# Tuning a minibinder against a Chloroflexota response regulator domain

The target is a response regulatory domain-containing protein from unclassified Chloroflexota.

Target sequence: MTRQALLLFAMKDAEMEPMLARILVIDDEPDMCWVLEHILRPVGYAVTTTTRGAEALQLAAGGSYAVAFVDAKLADLDGLELASMIRQRSPHTAIVLISGYFYKEDRAIAEGLEQNLFAGFIAKPFDLTDVRRMARRAAEQAGVKNNADESYSVGGR

Starting binder: SMIELRQSLYGTDQTMVQVFLQLKIEEKRANGDNEKADEYEKAYDELEKYKDEVQAAIDAGDDDVADLIDAAEDYIDEAEELLKQ

A model of the two together, with the target as the first chain:
């Protein structure tokens, strides 16, 4: 076993291992994909982006993503329909819907939140903090689907 | 509706420019270029002010939301020009 392998192993034990949840970002605007990737990568996520709904379905079929950020309006597919299809193919993937469309009166979005189709919703305009907070909450939701070992107590604060 | 389309386009443009400004501010602060970072931060603060005005008008059901979006887009255009420098 090489010294480099020992150091990498020790670094993984010593808090050098941030959350490694994989996030899929789907937005038909390439600059938005770039923005979301650059918000999320510095805080420890592995990010894959796509501008196409059809590619998103192929990527999701691998079932390796904890969170998918889905723009509600895509050039090739309805983002709400895409979210439903991703959930069917990868039931453990938490969906965060992003929309710049006026949504507070949209029954499909409200129903999706009530039925846990979506783990959350972000309305445009948003900033770095909105995205990072939502990613953390959605990834925790997906991560708790590993069976709970009683090594953690529900602490105060 | 046309108002919903305008809000969607505005929200996307505002988001992109705000986040690009935030990333530039972080970069310039890290490199010690505080004068440039202050310039970006001023532009960011103006965009936040107009975003808040647009949101307040939407929440109040105000008839002039479209006019406020037009004004906010002028500031978005100014910030985009700043980012090209």
């Amino acid at each position: 076993m090489t010294r480099q392998a020992l150091l990498l192993f020790a670094m993984k034990d010593a808090e050098m291992e941030p959350m490694l949840a994989r996030i899929l970002v789907i937005d038909d605007e390439p600059d938005m994909c770039w923005v979301l990737e650059h918000i999320l990568r510095p805080v420890g996520y592995a990010v894959t982006t796509t501008t196409r709904g059809a590619e998103a379905l192929q990527l999701a079929a691998g079932g390796s993503y904890a969170v998918a950020f889905v723009d509600a309006k895509l050039a090739d597919l309805d983002g709400l329909e895409l979210a439903s299809m991703i959930r069917q193919r990868s039931p453990h993937t938490a969906i965060v819907l992003i929309s710049g469309y006026f949504y507070k009166e949209d029954r499909a979005i409200a129903e999706g939140l009530e039925q846990n189709l979506f783990a959350g919703f972000i309305a445009k305009p948003f900033d770095l903090t909105d995205v990072r907070r939502m990613a953390r909450r959605a990834a925790e939701q997906a991560g708790v689907k590993n069976n709970a070992d009683e090594s953690y107590s529900v602490g105060g604060r | 509706s046309m108002i919903e389309l305008r809000q969607s386009l505005y929200g996307t443009d505002q988001t992109m420019v705000q986040v690009f400004l935030q990333l530039k501010i972080e970069e310039k602060r890290a490199n010690g270029d505080n004068e440039k970072a202050d310039e970006y931060e001023k532009a960011y603060d103006e965009l936040e002010k107009y975003k808040d005005e647009v949101q307040a008008a939407i929440d109040a059901g105000d008839d002039d939301v479209a006019d406020l979006i037009d004004a906010a887009e002028d500031y978005i255009d100014e910030a985009e020009e700043l980012l090209k420098q």

Every structure and binding effect described here is a computer prediction, not a measurement.

## 1. V19T

In helix 1 of the starting binder, our first working design, Val19 packs against the target's Val35, Ile39 and Asp127. The V19T mutant is predicted to bind far worse, and no reliable pose emerges. Threonine is about the size of valine, so the likely problem is placing a hydroxyl against a largely hydrophobic patch.

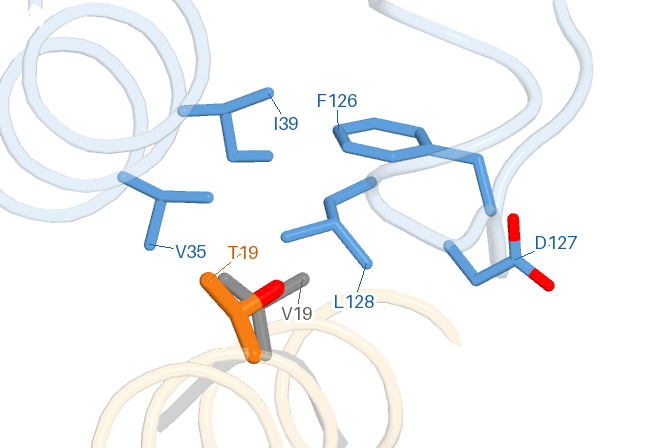
V19T, with the old side chain in gray, the new one in orange, and target residues Val35, Ile39, Phe126, Asp127 and Leu128 in blue. Here and below, any dashes link polar atoms that lie close in one sampled model; the text goes by what most predictions agree on, which may be fewer bonds.

## 2. L23K

One helical turn along, binder Leu23 rests on the target's Trp34. With L23K, predicted affinity falls far below that of the working design. Again the complex cannot be modelled with confidence. Lysine probably brings a charge that is costly to shield from water where leucine offered a nonpolar surface.

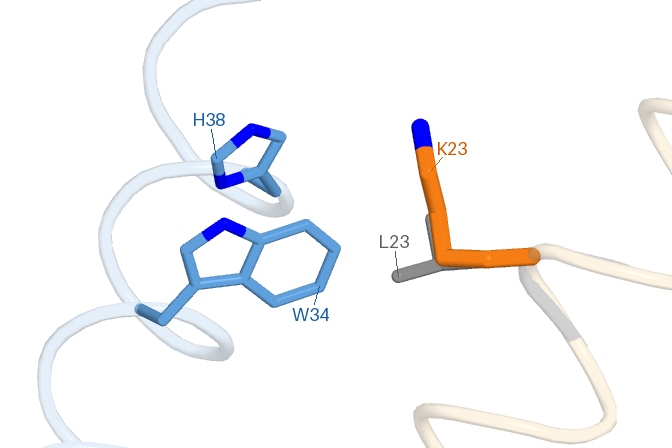
L23K, laid onto the earlier design's pose, with target Trp34 and His38.

## 3. Q7I

Binder Gln7, in helix 1, only grazes the target's Phe102. Following Q7I, the binder is expected to hold the target more tightly, and this mutant becomes the working design.

Ile7 packs against target Tyr101, and binder Gln22 gains a hydrogen bond to target Asp127. A hydrophobic side chain plausibly suits this aromatic loop better than a polar amide does.

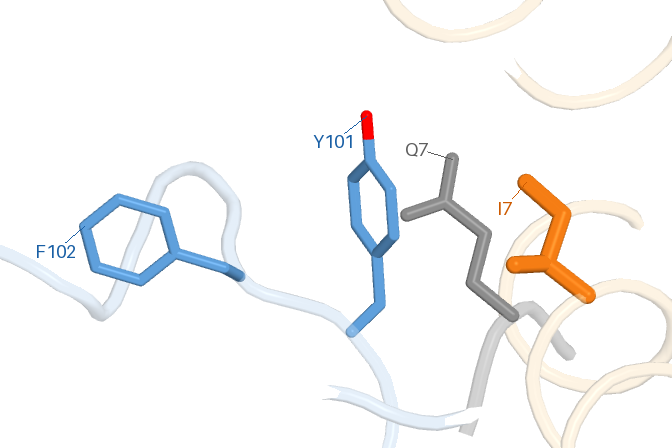
Q7I with target Tyr101 and Phe102.

## 4. T15I

Binder Thr15, in helix 1, packs on the target's Met32 and Phe126 and hydrogen-bonds to the Phe126 backbone. Compared with the working design, T15I is predicted to bind worse.

The pose shifts, bringing Ile15 against target Val35, Ile39, Phe126, Asp127 and Leu128, while binder Val19 loses Val35 and Asp127. Isoleucine has no hydroxyl, and the new packing apparently fails to repay the lost hydrogen bond and displaced neighbor.

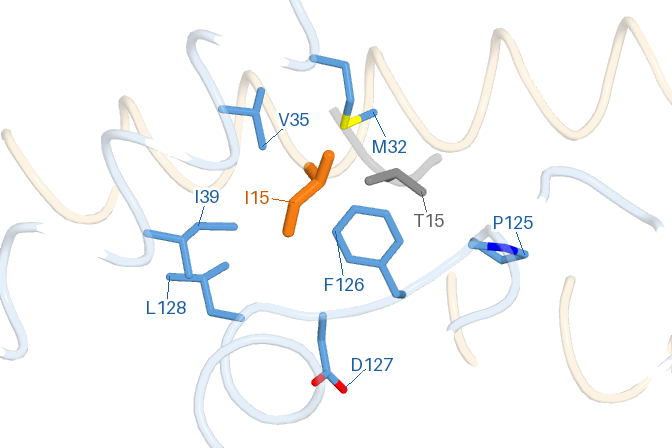
T15I with target Met32, Val35, Ile39 and Pro125 through Leu128.

## 5. T12I

Binder Thr12, also in helix 1, brushes the target's Glu29, Met32 and Lys124. Predicted affinity is essentially retained with T12I, and the working design stays as it is. Ile12 still only skims Met32 and Lys124, so its extra hydrophobic surface probably has little to bury against.

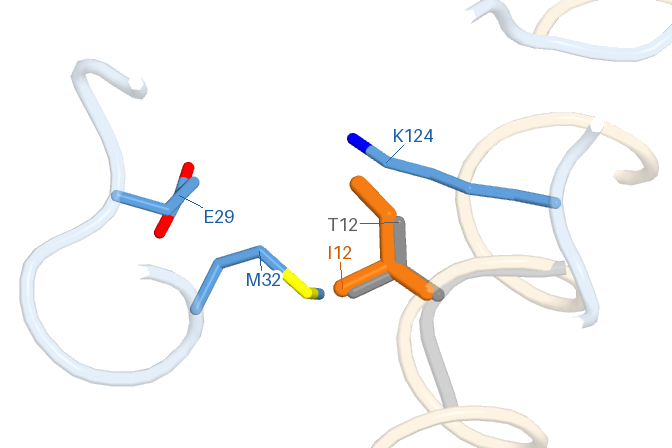
T12I with target Glu29, Met32 and Lys124.

## 6. D59S

In helix 2, binder Asp59 hydrogen-bonds to the target's Tyr101. After D59S, the binder should bind about as tightly as before, according to the prediction, and the mutation is not kept. Ser59 makes no lasting target contact, and binder Leu23 loses its packing on target His38. The Asp59 hydrogen bond seems dispensable, perhaps because water can replace it.

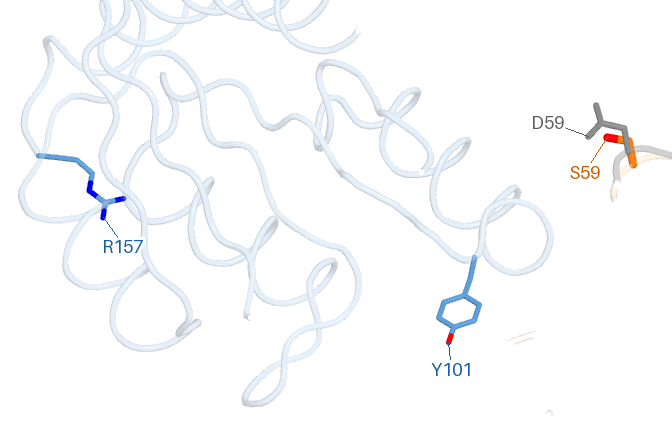
D59S with target Tyr101 and Arg157.

## 7. E48Q

Binder Glu48, in helix 2, sits close to the target's Asp127, and both are negatively charged. The E48Q mutant is predicted to bind better, so it joins Q7I in the working design.

Gln48 has no stable contact with the target, which suggests that the gain comes from relieving repulsion. Meanwhile, binder Gln18 gains a hydrogen bond to the target's Phe126 backbone, and binder Gln22 loses its bond to Asp127.

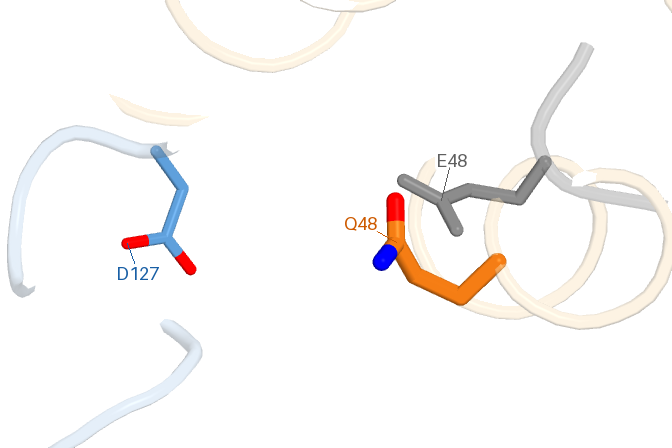
E48Q with target Asp127.

## 8. T15I with Ile7 and Gln48

In this background, binder Thr15 still packs on target Met32 and Phe126 and bonds to the Phe126 backbone. With T15I, computed affinity stays about level, and the working design keeps threonine.

The pose moves, and Ile15 lies against target Met32, Lys124, Pro125 and Phe126. Binder residues 15 and 18 both lose their bonds to the Phe126 backbone. New contacts from binder Ser8, Tyr10 and Thr12 to target Tyr101 and Phe102 may compensate.

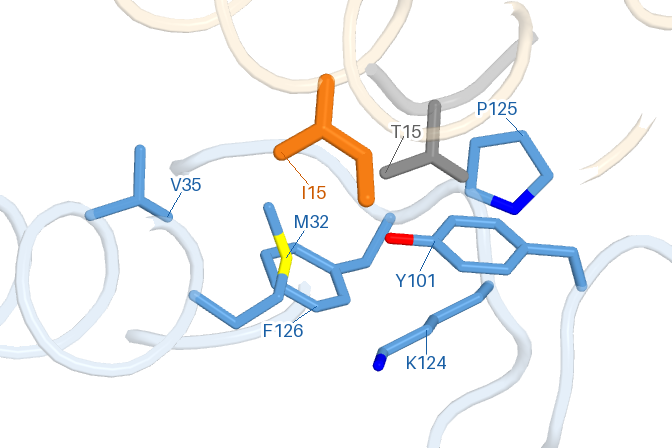
T15I with target Met32, Val35, Tyr101, Lys124, Pro125 and Phe126.

## 9. Q18E

Binder Gln18, in helix 1, hydrogen-bonds to the target's Phe126 backbone and packs on Asp127. Following Q18E, the binder is predicted to bind far less tightly, with no dependable pose. Glutamate lacks the amide's hydrogen-bond donor and would put a negative charge beside Asp127. Either could explain the loss, and the charge argument mirrors E48Q.

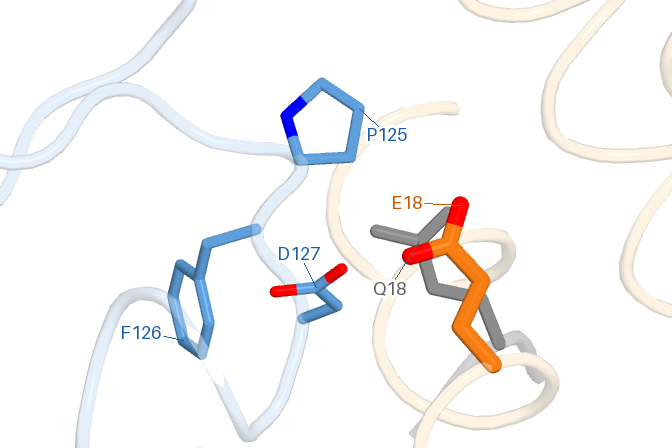
Q18E with target Pro125, Phe126 and Asp127.

## 10. F20Y

Binder Phe20, in helix 1, lies against the target's Trp34 and Val35. The F20Y mutant is judged about equal to the working design in predicted binding and is set aside. Tyr20 keeps Trp34 but loses Val35. The retained aromatic ring probably does most of the work.

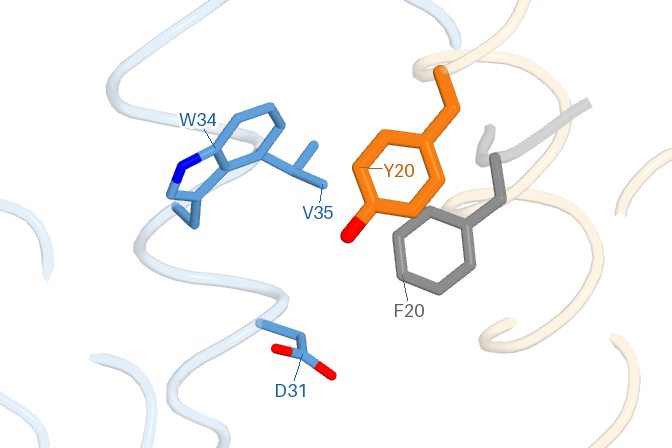
F20Y with target Asp31, Trp34 and Val35.

## 11. E41D

Binder Glu41, in helix 2, has no persistent target contact. E41D leaves predicted affinity roughly where it was and is not carried forward. Asp41 also stays off the target and preserves the charge, which fits a neutral result. Elsewhere, binder Glu4 picks up target Tyr103, while binder Gln55 lets go of target Tyr101.

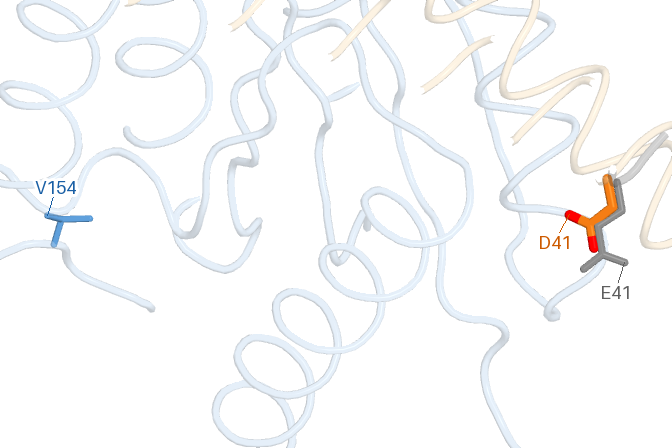
E41D with target Val154.

## 12. T15L

Leucine now replaces binder Thr15, which packs on target Met32 and Phe126 and bonds to the latter's backbone. With T15L, the binder is expected to bind far more weakly than the working design.

Leu15 contacts target Met32, Tyr101, Pro125 and Phe126 in a shifted pose, without the hydrogen bond. Binder Ile7, Val19 and Phe20 lose target Tyr101, Asp127 and Val35, respectively. A larger nonpolar side chain seems to unsettle the surrounding fit.

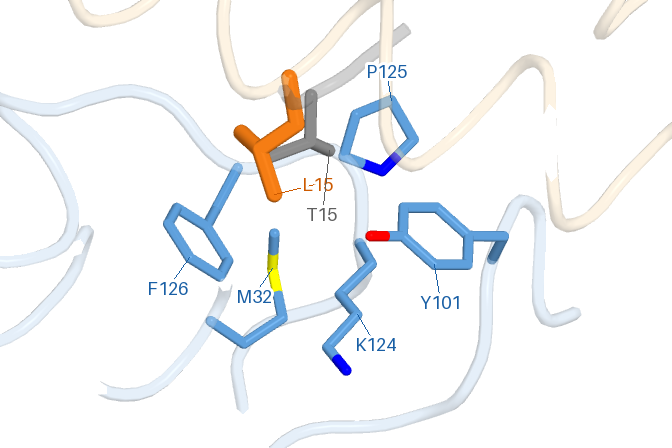
T15L with target Met32, Tyr101, Lys124, Pro125 and Phe126.

## 13. Q55L

Binder Gln55, in helix 2, both packs on and hydrogen-bonds to the target's Tyr101. Predicted binding is better for the Q55L mutant, which becomes the working design.

Leu55 keeps the packing without the hydrogen bond. Binder Asp59 now packs on Tyr101 too, while binder Ile7 leaves it. As with Q7I, covering the aromatic loop with a nonpolar side chain appears to pay.

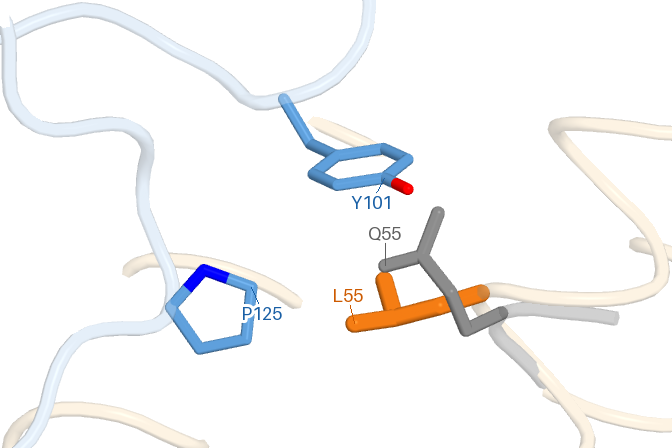
Q55L with target Tyr101 and Pro125.

## 14. T15I with Ile7, Gln48 and Leu55

Binder Thr15 retains its packing on target Met32 and Phe126 and its bond to the Phe126 backbone. Here T15I lowers predicted affinity sharply.

Ile15 packs on target Met32, Lys124, Pro125 and Phe126 but loses the hydrogen bond. Despite new contacts from binder Thr12 and Met16, binder Val19, Phe20 and Leu23 lose target Asp127, Val35 and His38, respectively. Isoleucine's cost seems to depend on the background, though the contacts do not fully explain why.

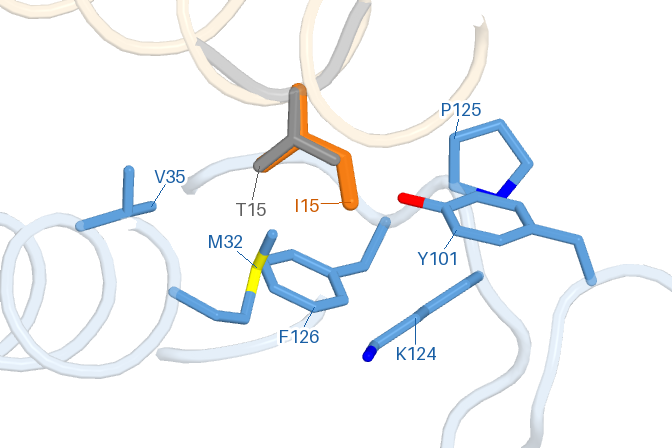
T15I, with the old binder laid onto the new pose, beside target Met32, Val35, Tyr101, Lys124, Pro125 and Phe126.

## 15. T12S

Binder Thr12 makes only glancing contact with the target's Met32 and Lys124. After T12S, the binder is predicted to hold about as tightly as the working design, which remains unchanged. Ser12 hydrogen-bonds to target Glu29 with no evident benefit. Together with T12I, this suggests a tolerant position at the rim.

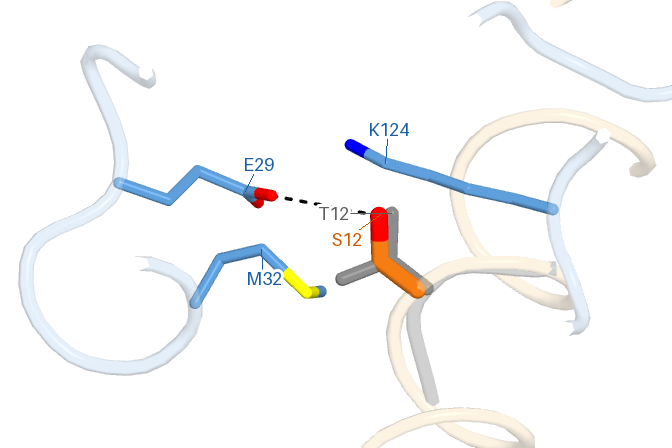
T12S with target Glu29, Met32 and Lys124.

## What the predictions favor

The best design carries Q7I, E48Q and Q55L. It has a confidently modelled interface and is predicted to bind far better than the starting binder.

Final binder: SMIELRISLYGTDQTMVQVFLQLKIEEKRANGDNEKADEYEKAYDELQKYKDEVLAAIDAGDDDVADLIDAAEDYIDEAEELLKQ

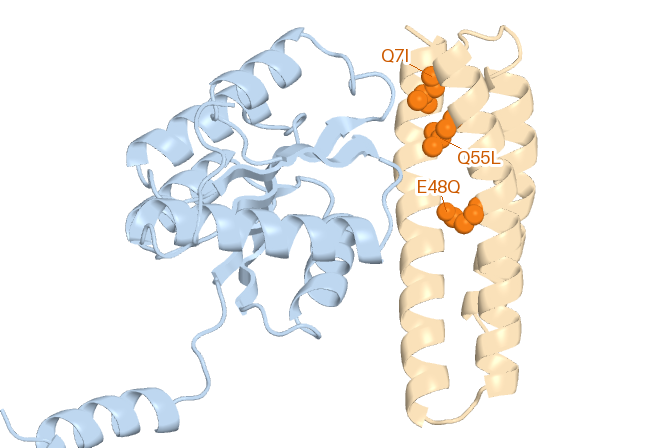
The final complex, with the target in pale blue, the binder in pale orange, and side chains that differ from the start as orange spheres.

The predictions favor a hydrophobic face on binder helix 1. Val19 meets target Val35 and Ile39, Phe20 meets Trp34 and Val35, and Leu23 now meets His38 and Leu128. Tyrosine is tolerated at position 20, but threonine at 19 and lysine at 23 are best avoided.

Along the target's Phe126 to Leu128 stretch, they favor neutral polar side chains. Binder Thr15 and Gln18 bond to the Phe126 backbone, and Gln22, never mutated, bonds to that of Leu128. Larger hydrophobic residues at position 15 bring no predicted gain and usually a loss. Negative charge at binder positions 18 and 48, near target Asp127, is also disfavored.

At the target's aromatic loop, the predictions favor nonpolar cover, with binder Ile7 ending up on Phe102 and Leu55 on Tyr101. Binder positions 12, 41 and 59 are largely indifferent to the mutations tried.